Mutations in a minibinder against 50S ribosomal protein L6

The target was 50S ribosomal protein L6: MSRVGKKQLKIESGVTITYVDGLCTVTGPKGTITKNFRDDIEIKIEDGLVTFSPRKDTVFSRALWGTYASHVENMINGVTNMFSKKLILEGVGFKSEVSGQNLNLALGFSHPVVVPIPAGLTVTAEKNVITVSGIDKELVGQFTAKVRAMKKPEPYKGKGFRYDTETIRRKQGKKSA

The starting minibinder was: GEPVFPEIDKEKIGRLYILVREQEREGKENNREEITELMDYLIERYSVDELEEMERQFDRANQ

This is the structural model for those sequences.
């Protein structure tokens, strides 16, 4: 078989992966995550490696090939180190608090915003920093993006939510000149 | 007759084509995350046969 048509991932020590009837289960120090994959991409687990091979040579098959490799890589990383994202809430009178399984937000609206925390995520809110953590990268990303979208940062004032890695550039607009 | 797909989903197929070709020809690994998102959306909604038909329709429209 040609090596050119394959993607491979190394299975790190402490991680166990099974793949049966389209169901991939990855177990590591941080927990277990499971995902169903379609049979369009052949997945083999041998000698500490996960190998991905497309069954067809089409644009769609090549895209799916990369997609499945990315999903398994993220599953391995998630059960090993977990994923985490932070939001910084800026603005006078804006507040965030976790109560039970809810993220409670004061965002300057006429009513508080209550965001249910999905199973599999740990959310903390200290001062103006919200931390979202979990083994499922997609779930961490989706929840964090949902929260950020509730009060996107303004380009000129910087009020709202920003990712901790995000720089909000303040532009010298014609309005100030 | 020929299957009809929502315009928004045809646009996603077109976007997917551009991103995959850029990744393959130019080594734009930055496209991997967006390709993954598009593929997840499409495989949740369509069978492989439907996706291949959308691909054929896109090819005809852009040939």
């Amino acid at each position: 078989m040609s090596r050119v048509g394959k993607k491979q991932l190394k299975i790190e020590s402490g991680v166990t992966i099974t793949y049966v009837d389209g169901l991939c289960t990855v177990t590591g120090p941080k927990g277990t995550i499971t995902k169903n994959f379609r049979d369009d991409i052949e997945i083999k687990i041998e000698d500490g490696l996960v190998t991905f091979s497309p069954r067809k040579d089409t644009v769609f098959s090549r895209a799916l090939w990369g997609t499945y490799a990315s999903h398994v890589e993220n599953m391995i990383n998630g059960v090993t180190n977990m994923f985490s994202k932070k939001l910084i809430l800026e603005g006078v009178g804006f507040k965030s608090e976790v109560s039970g399984q809810n993220l409670n937000l004061a965002l300057g609206f006429s009513h508080p915003v209550v965001v249910p925390i999905p199973a599999g995520l740990t959310v903390t809110a200290e001062k103006n920093v919200i931390t979202v953590s979990g083994i499922d990268k997609e779930l961490v990303g989706q929840f964090t993006a949902k929260v950020r979208a509730m009060k996107k940062p303004e380009p000129y004032k910087g009020k709202g939510f920003r990712y901790d890695t995000e720089t909000i550039r303040r532009k010298q607009g014609k309005k100030s000149a | 007759g020929e299957p009809v797909f929502p315009e928004i989903d045809k646009e996603k197929i077109g976007r997917l084509y551009i991103l995959v070709r850029e990744q393959e020809r130019e080594g734009k690994e930055n496209n991997r995350e967006e390709i993954t998102e598009l593929m997840d959306y499409l495989i949740e909604r369509y069978s492989v046969d439907e996706l291949e038909e959308m691909e054929r329709q896109f090819d005809r429209a852009n040939q």

Every statement about binding came from a computed assessment of a predicted structure, and nothing was measured.

The first design changed Glu52 to Leu in the binder's third helix, where the glutamate formed a salt bridge with target Lys56. The mutation yielded a looser predicted binder than the start. The complex could not be modelled reliably, so the cause was unclear, although leucine is a poor partner for a lysine's charge.

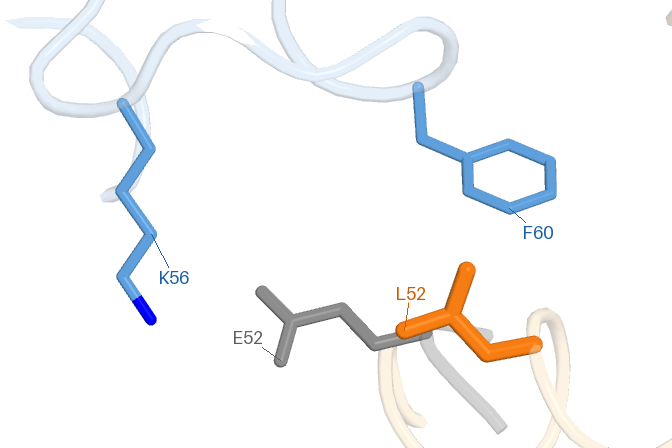
Binder Glu52 to Leu near target Lys56 and Phe60, with the old side chain gray, the new one orange and target residues blue. The close-ups each come from a single predicted structure, whose polar contacts are dashed; the text follows the consensus of the predictions, so the two can differ.

Binder Glu52 to Asn replaced the same partner of target Lys56 with a neutral amide. The binder was predicted to end up binding about as well as before. Asn52 only grazed target Phe60, which suggested that the salt bridge was dispensable provided the position stayed polar.

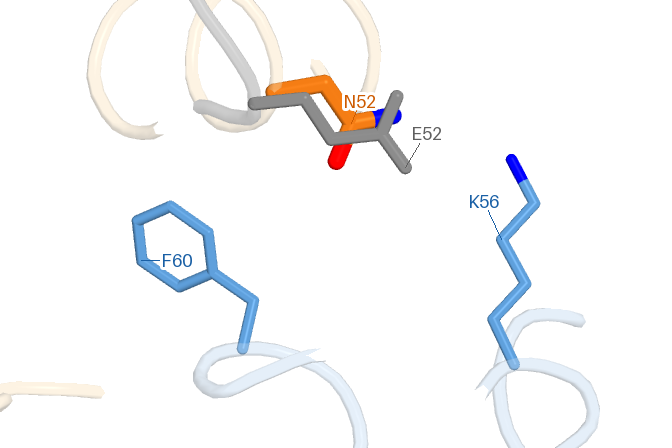
Binder Glu52 to Asn, with target Lys56 and Phe60.

In the binder's second helix, Ile43 to Gln altered a residue that lay against target Arg38, Leu64 and Tyr68 and made a backbone hydrogen bond to that arginine. The computed verdict was that binding worsened. No dependable placement emerged, but an amide probably suited this largely hydrophobic patch less well than isoleucine.

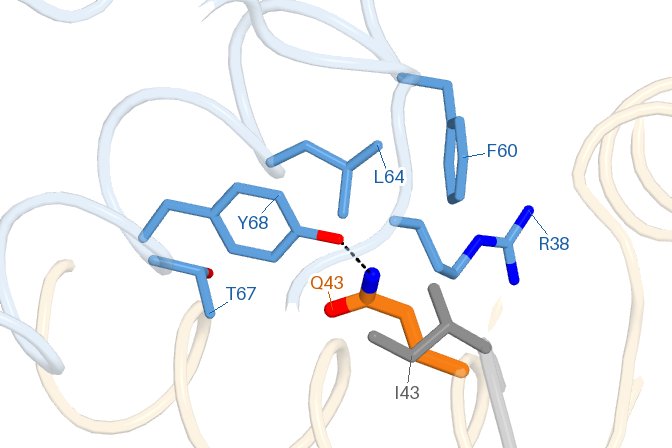
Binder Ile43 to Gln among target Arg38, Leu64 and Tyr68.

Arg32 to Leu, also in the second helix, removed a side chain that hydrogen bonded to target Ser70. The mutant was expected to bind much as the running best did. Leu32 rested on target Gly66, and that nonpolar contact may have offset the lost bond.

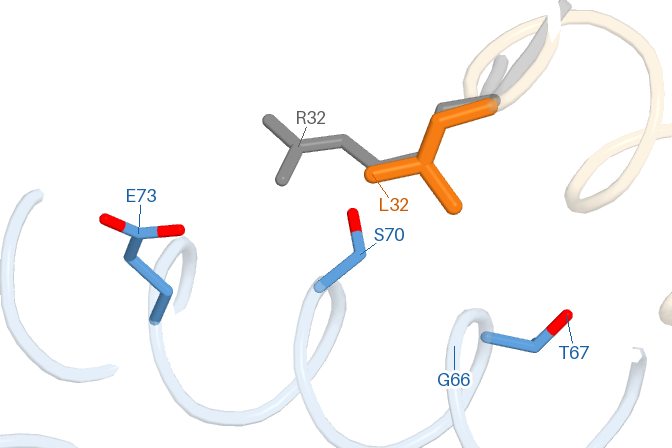
Binder Arg32 to Leu beside target Gly66, Thr67, Ser70 and Glu73.

The binder's Asp40, in the second helix, hydrogen bonded to target His71 while sitting near the like charge of target Glu138. With Asp40 to Phe, predicted binding went down sharply. The binder's position became uncertain, and losing the histidine bond plausibly outweighed any relief of repulsion.

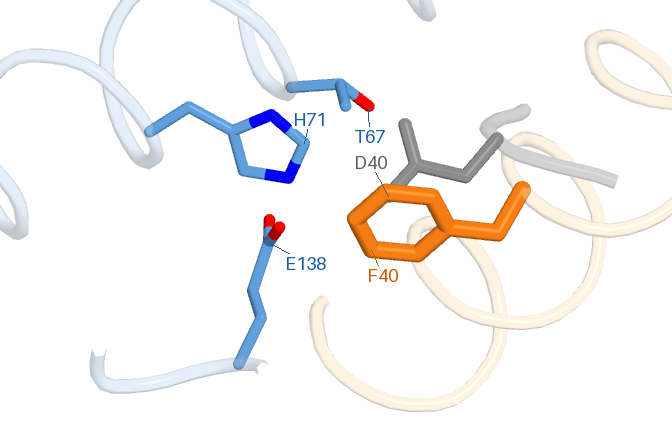
Binder Asp40 to Phe, with target Thr67, His71 and Glu138.

Tyr17 to Asp changed a first-helix residue that leaned on target Val59. Judged against the running best, this variant's predicted hold was looser. There was no trustworthy model of its contacts, but a carboxylate would presumably be costly to bury against valine.

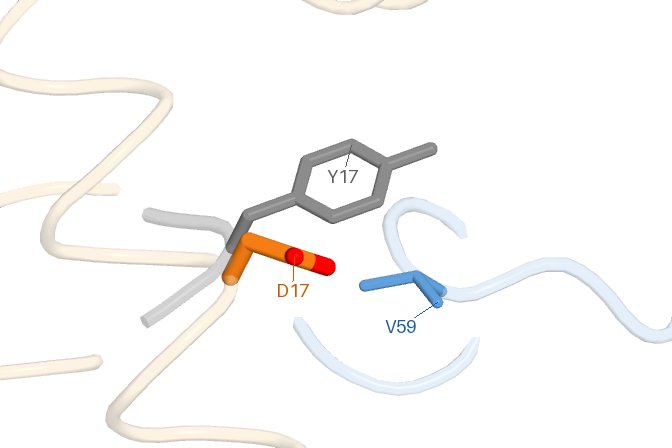
Binder Tyr17 to Asp next to target Val59.

Binder Asp40 to Ala put a small side chain at the position facing target His71 and Glu138. It yielded a far looser predicted binder, without a well-defined complex. Since small and large replacements both fared badly, the missing carboxylate was a likelier explanation than crowding.

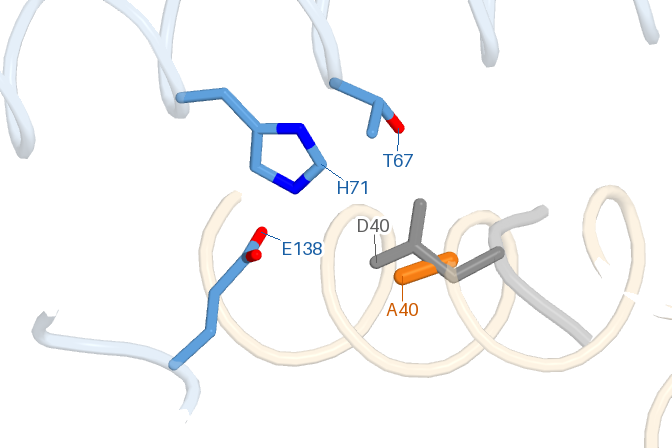
Binder Asp40 to Ala, with target Thr67, His71 and Glu138.

Val48 to Met lengthened a third-helix side chain that touched only the target's own Asp40. In the prediction, the binder ended up binding far better. Met48 kept that contact and reached target Phe60 and Ser61, its flexible chain apparently filling space that valine could not. This design replaced the start as the running best.

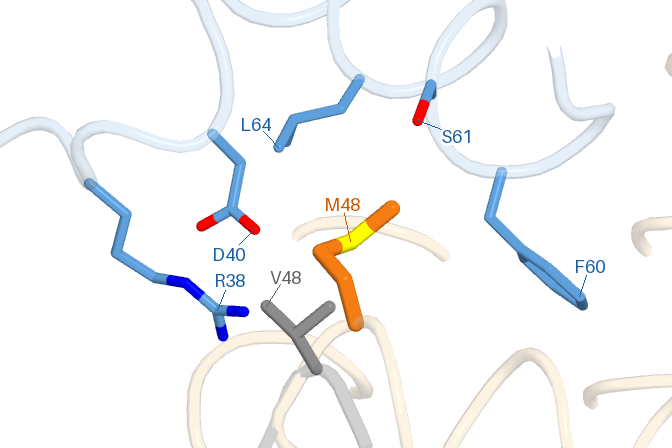
Binder Val48 to Met among target Arg38, Asp40, Phe60, Ser61 and Leu64.

With Met48 carried forward, Thr36 to Leu changed a second-helix residue lying against target Thr67. The predicted verdict was weaker binding. Leu36 still touched Thr67, so the contacts did not explain the loss.

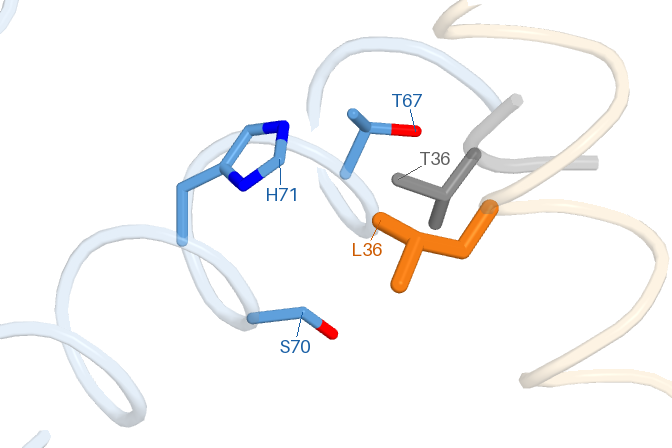
Binder Thr36 to Leu near target Thr67, Ser70 and His71.

Glu24 to Trp replaced a first-helix glutamate that lay along target Arg62 and formed a salt bridge with it. The mutant was expected to bind much less avidly than the running best. Trp24 touched target Arg62 and Ser2, but the added surface apparently could not substitute for the charge pair.

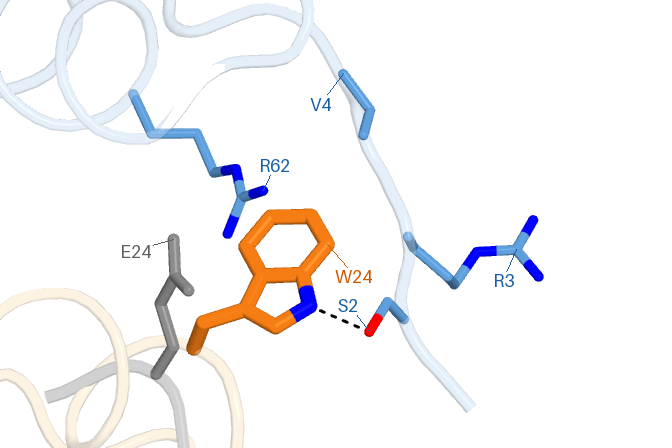
Binder Glu24 to Trp, with target Ser2, Arg3, Val4 and Arg62.

Glu52 to Leu was then tried in the Met48 binder, where the glutamate paired with target Lys56 and also touched target Thr58. Computed binding went down. Leu52 exchanged both partners for target Phe60. Given that asparagine had been tolerated, the cost probably lay in placing a hydrophobic group at a polar edge, more than in losing the charge.

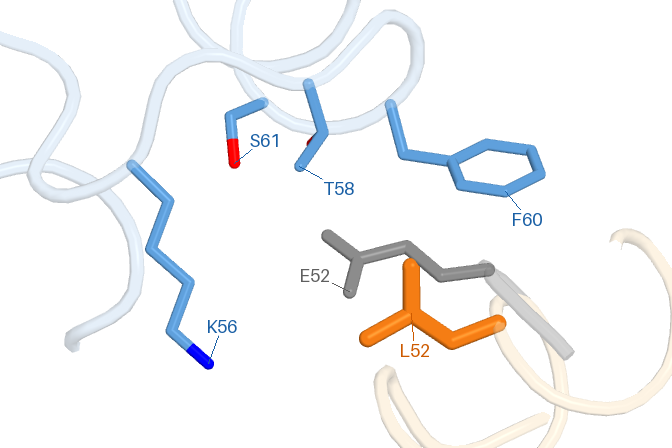
Binder Glu52 to Leu near target Lys56, Thr58, Phe60 and Ser61.

Binder Tyr17 to Leu swapped the ring resting on target Val59 for a smaller aliphatic group. Against the running best, the variant's modelled hold was firmer. Leu17 met target Phe60, as did binder Glu52, and binder Glu29 gained a salt bridge to target Lys7. The compact side chain may have let the binder settle more snugly. Leu17 joined Met48 in the running best.

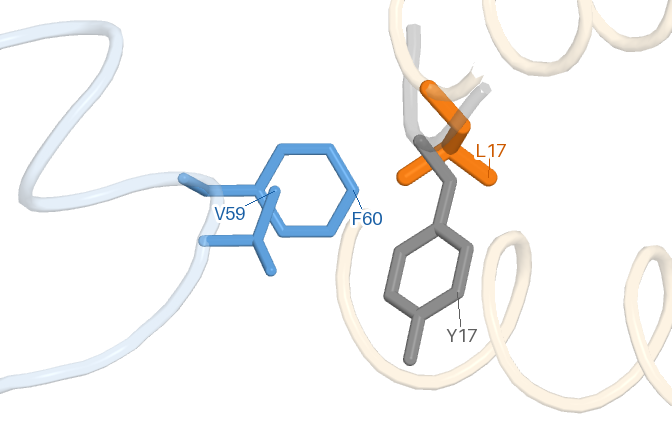
Binder Tyr17 to Leu beside target Val59 and Phe60.

Glu33 to Asn neutralized a second-helix residue that formed a salt bridge with target Lys137. This yielded a binder predicted to be about equivalent to the running best. Asn33 made no lasting contact with the target, so the bridge probably contributed little, as is common for solvent-exposed charge pairs.

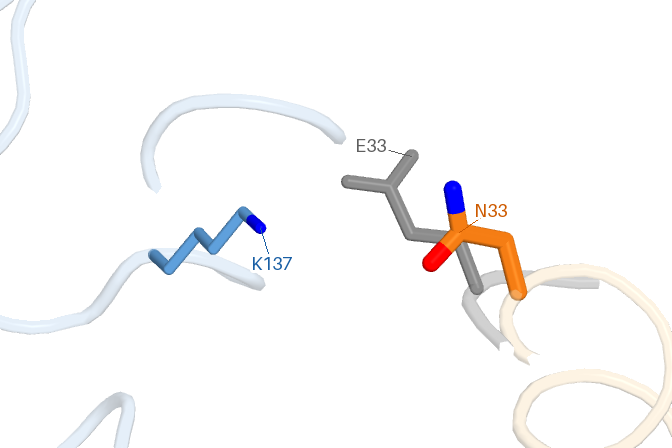
Binder Glu33 to Asn, with target Lys137.

Met39, in the binder's second helix, nestled against target Ala63, Leu64 and Thr67. With Met39 to Leu, the binder was computed to end up binding worse. Leu39 no longer reached Thr67, and although binder Val20 picked up Ala63, binder Arg32 lost its bonds to target Ser70 and Glu73. The shorter, branched side chain may have shifted how the helix sat.

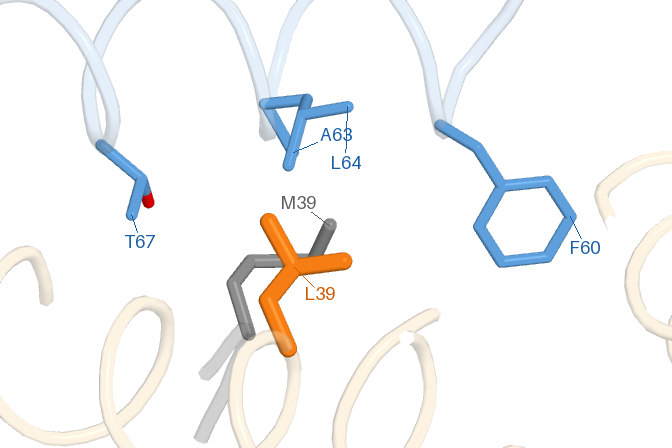
Binder Met39 to Leu among target Phe60, Ala63, Leu64 and Thr67.

Binder Glu33 to Leu made the partner of target Lys137 hydrophobic. The computed verdict was that binding held steady. Leu33 found no persistent partner, and binder Arg32 lost its salt bridge to target Glu73, suggesting that neither charge pair mattered much.

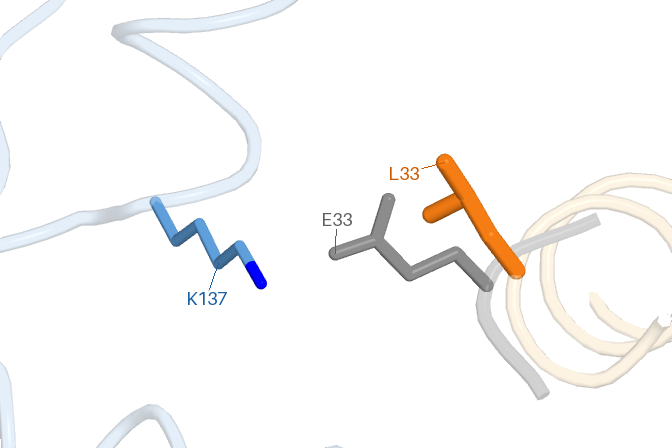
Binder Glu33 to Leu, with target Lys137.

Glu55 to Val altered a third-helix residue that flanked target Phe60. This mutant was predicted to bind less avidly than the running best. Val55 still touched the ring, but binder Leu17 and Glu52 no longer did. A short, beta-branched residue, less at home in a helix, may have disturbed the fit around the phenylalanine.

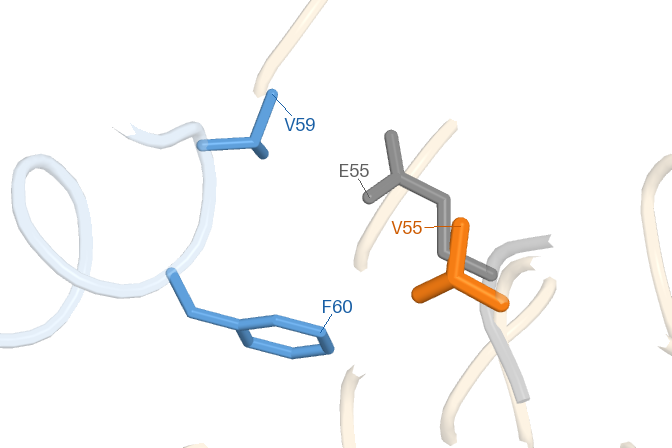
Binder Glu55 to Val beside target Val59 and Phe60.

Tyr46, in the loop between the binder's second and third helices, made a backbone hydrogen bond to target Arg38. With Tyr46 to Ile, predicted binding fell. The bond survived, but binder Ile13 and Glu52 left target Phe60, and Glu52 hydrogen bonded to target Thr58. The tyrosine may have acted indirectly, bracing the binder's helices.

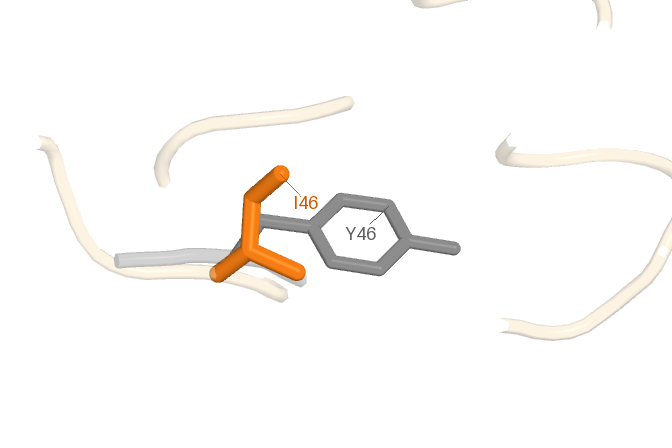
Binder Tyr46 to Ile, with no target residue near enough to be drawn.

Ile13 to Ala trimmed a first-helix side chain in contact with target Phe60. Compared with the running best, the variant's predicted grip was firmer. Ala13 still touched the ring, while binder Glu52 lost its contact with it. The contacts alone did not explain the gain, though a methyl group may have left the ring more room. Ala13 was carried forward.

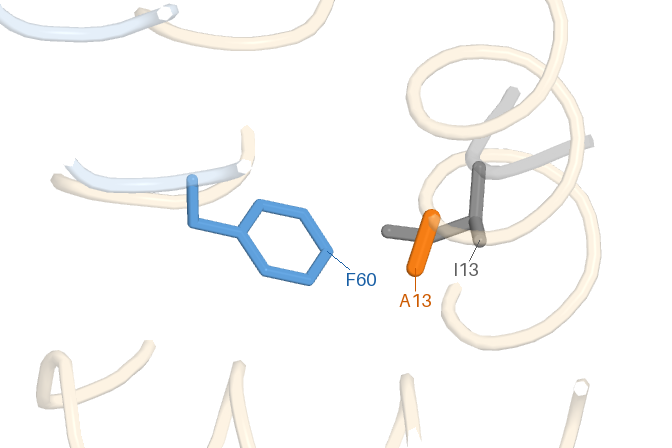
Binder Ile13 to Ala next to target Phe60.

Binder Tyr46 to Asp put a charge at the loop position whose backbone bonded to target Arg38. It yielded a much looser predicted binder. The backbone bond again remained, but binder Met39 lost target Phe60, while binder Glu52 and Glu55 picked up target Thr58 and Val59, respectively. Both replacements of the tyrosine thus rearranged contacts elsewhere, consistent with a structural role for its ring.

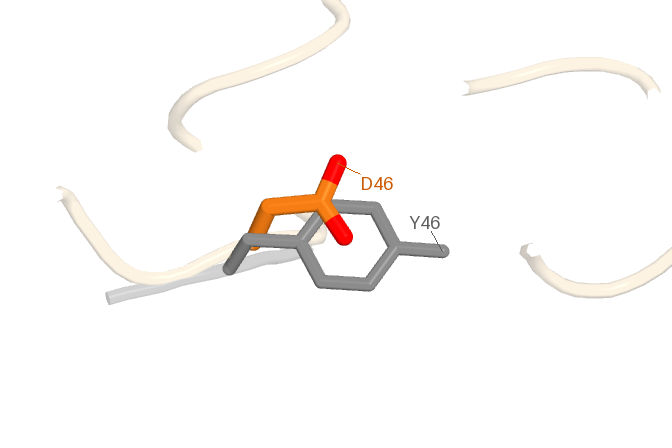
Binder Tyr46 to Asp, with no target residue close enough to show.

The best design overall combined Ile13 to Ala, Tyr17 to Leu and Val48 to Met, and was predicted to bind far better than the start, with a confidently modelled interface: GEPVFPEIDKEKAGRLLILVREQEREGKENNREEITELMDYLIERYSMDELEEMERQFDRANQ

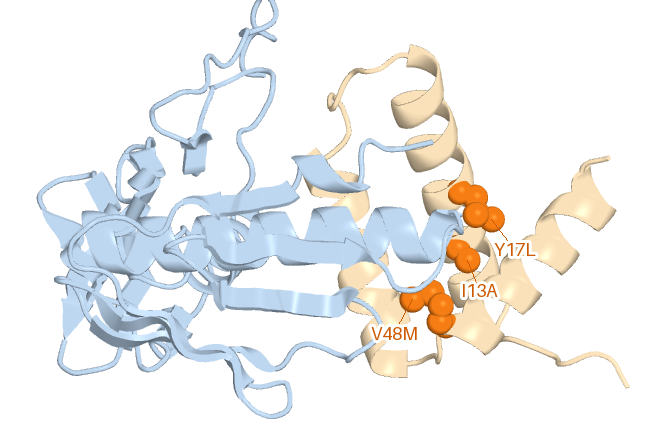
The whole final complex, with the target pale blue, the binder pale orange and side chains that differ from the start as orange spheres.

Above all, the predictions favored a well-fitted, mostly hydrophobic socket for target Phe60, lined by binder Ala13, Leu16, Leu17, Met39, Met48, Leu51 and Glu55. Shape mattered within it: the preferred residues were small at 13, aliphatic at 17, and long and unbranched at 39, 48 and 55. Beside the socket, binder Leu17 and Val20 covered target Val59, and a hydrophobic residue at binder position 43 was favored against target Leu64 and Tyr68.

Around that core, the predictions favored carboxylates at binder positions 24 and 40, facing target Arg62 and His71, along with threonine at binder position 36, tyrosine at 46 and a polar residue at 52. Binder positions 32 and 33 tolerated the replacements tried. The changes to avoid in the binder, by these predictions, were a negative charge at 17, an amide at 43, leucine at 36, 39 or 52, valine at 55, and loss of the ring at 46 or of the acid at 24 or 40.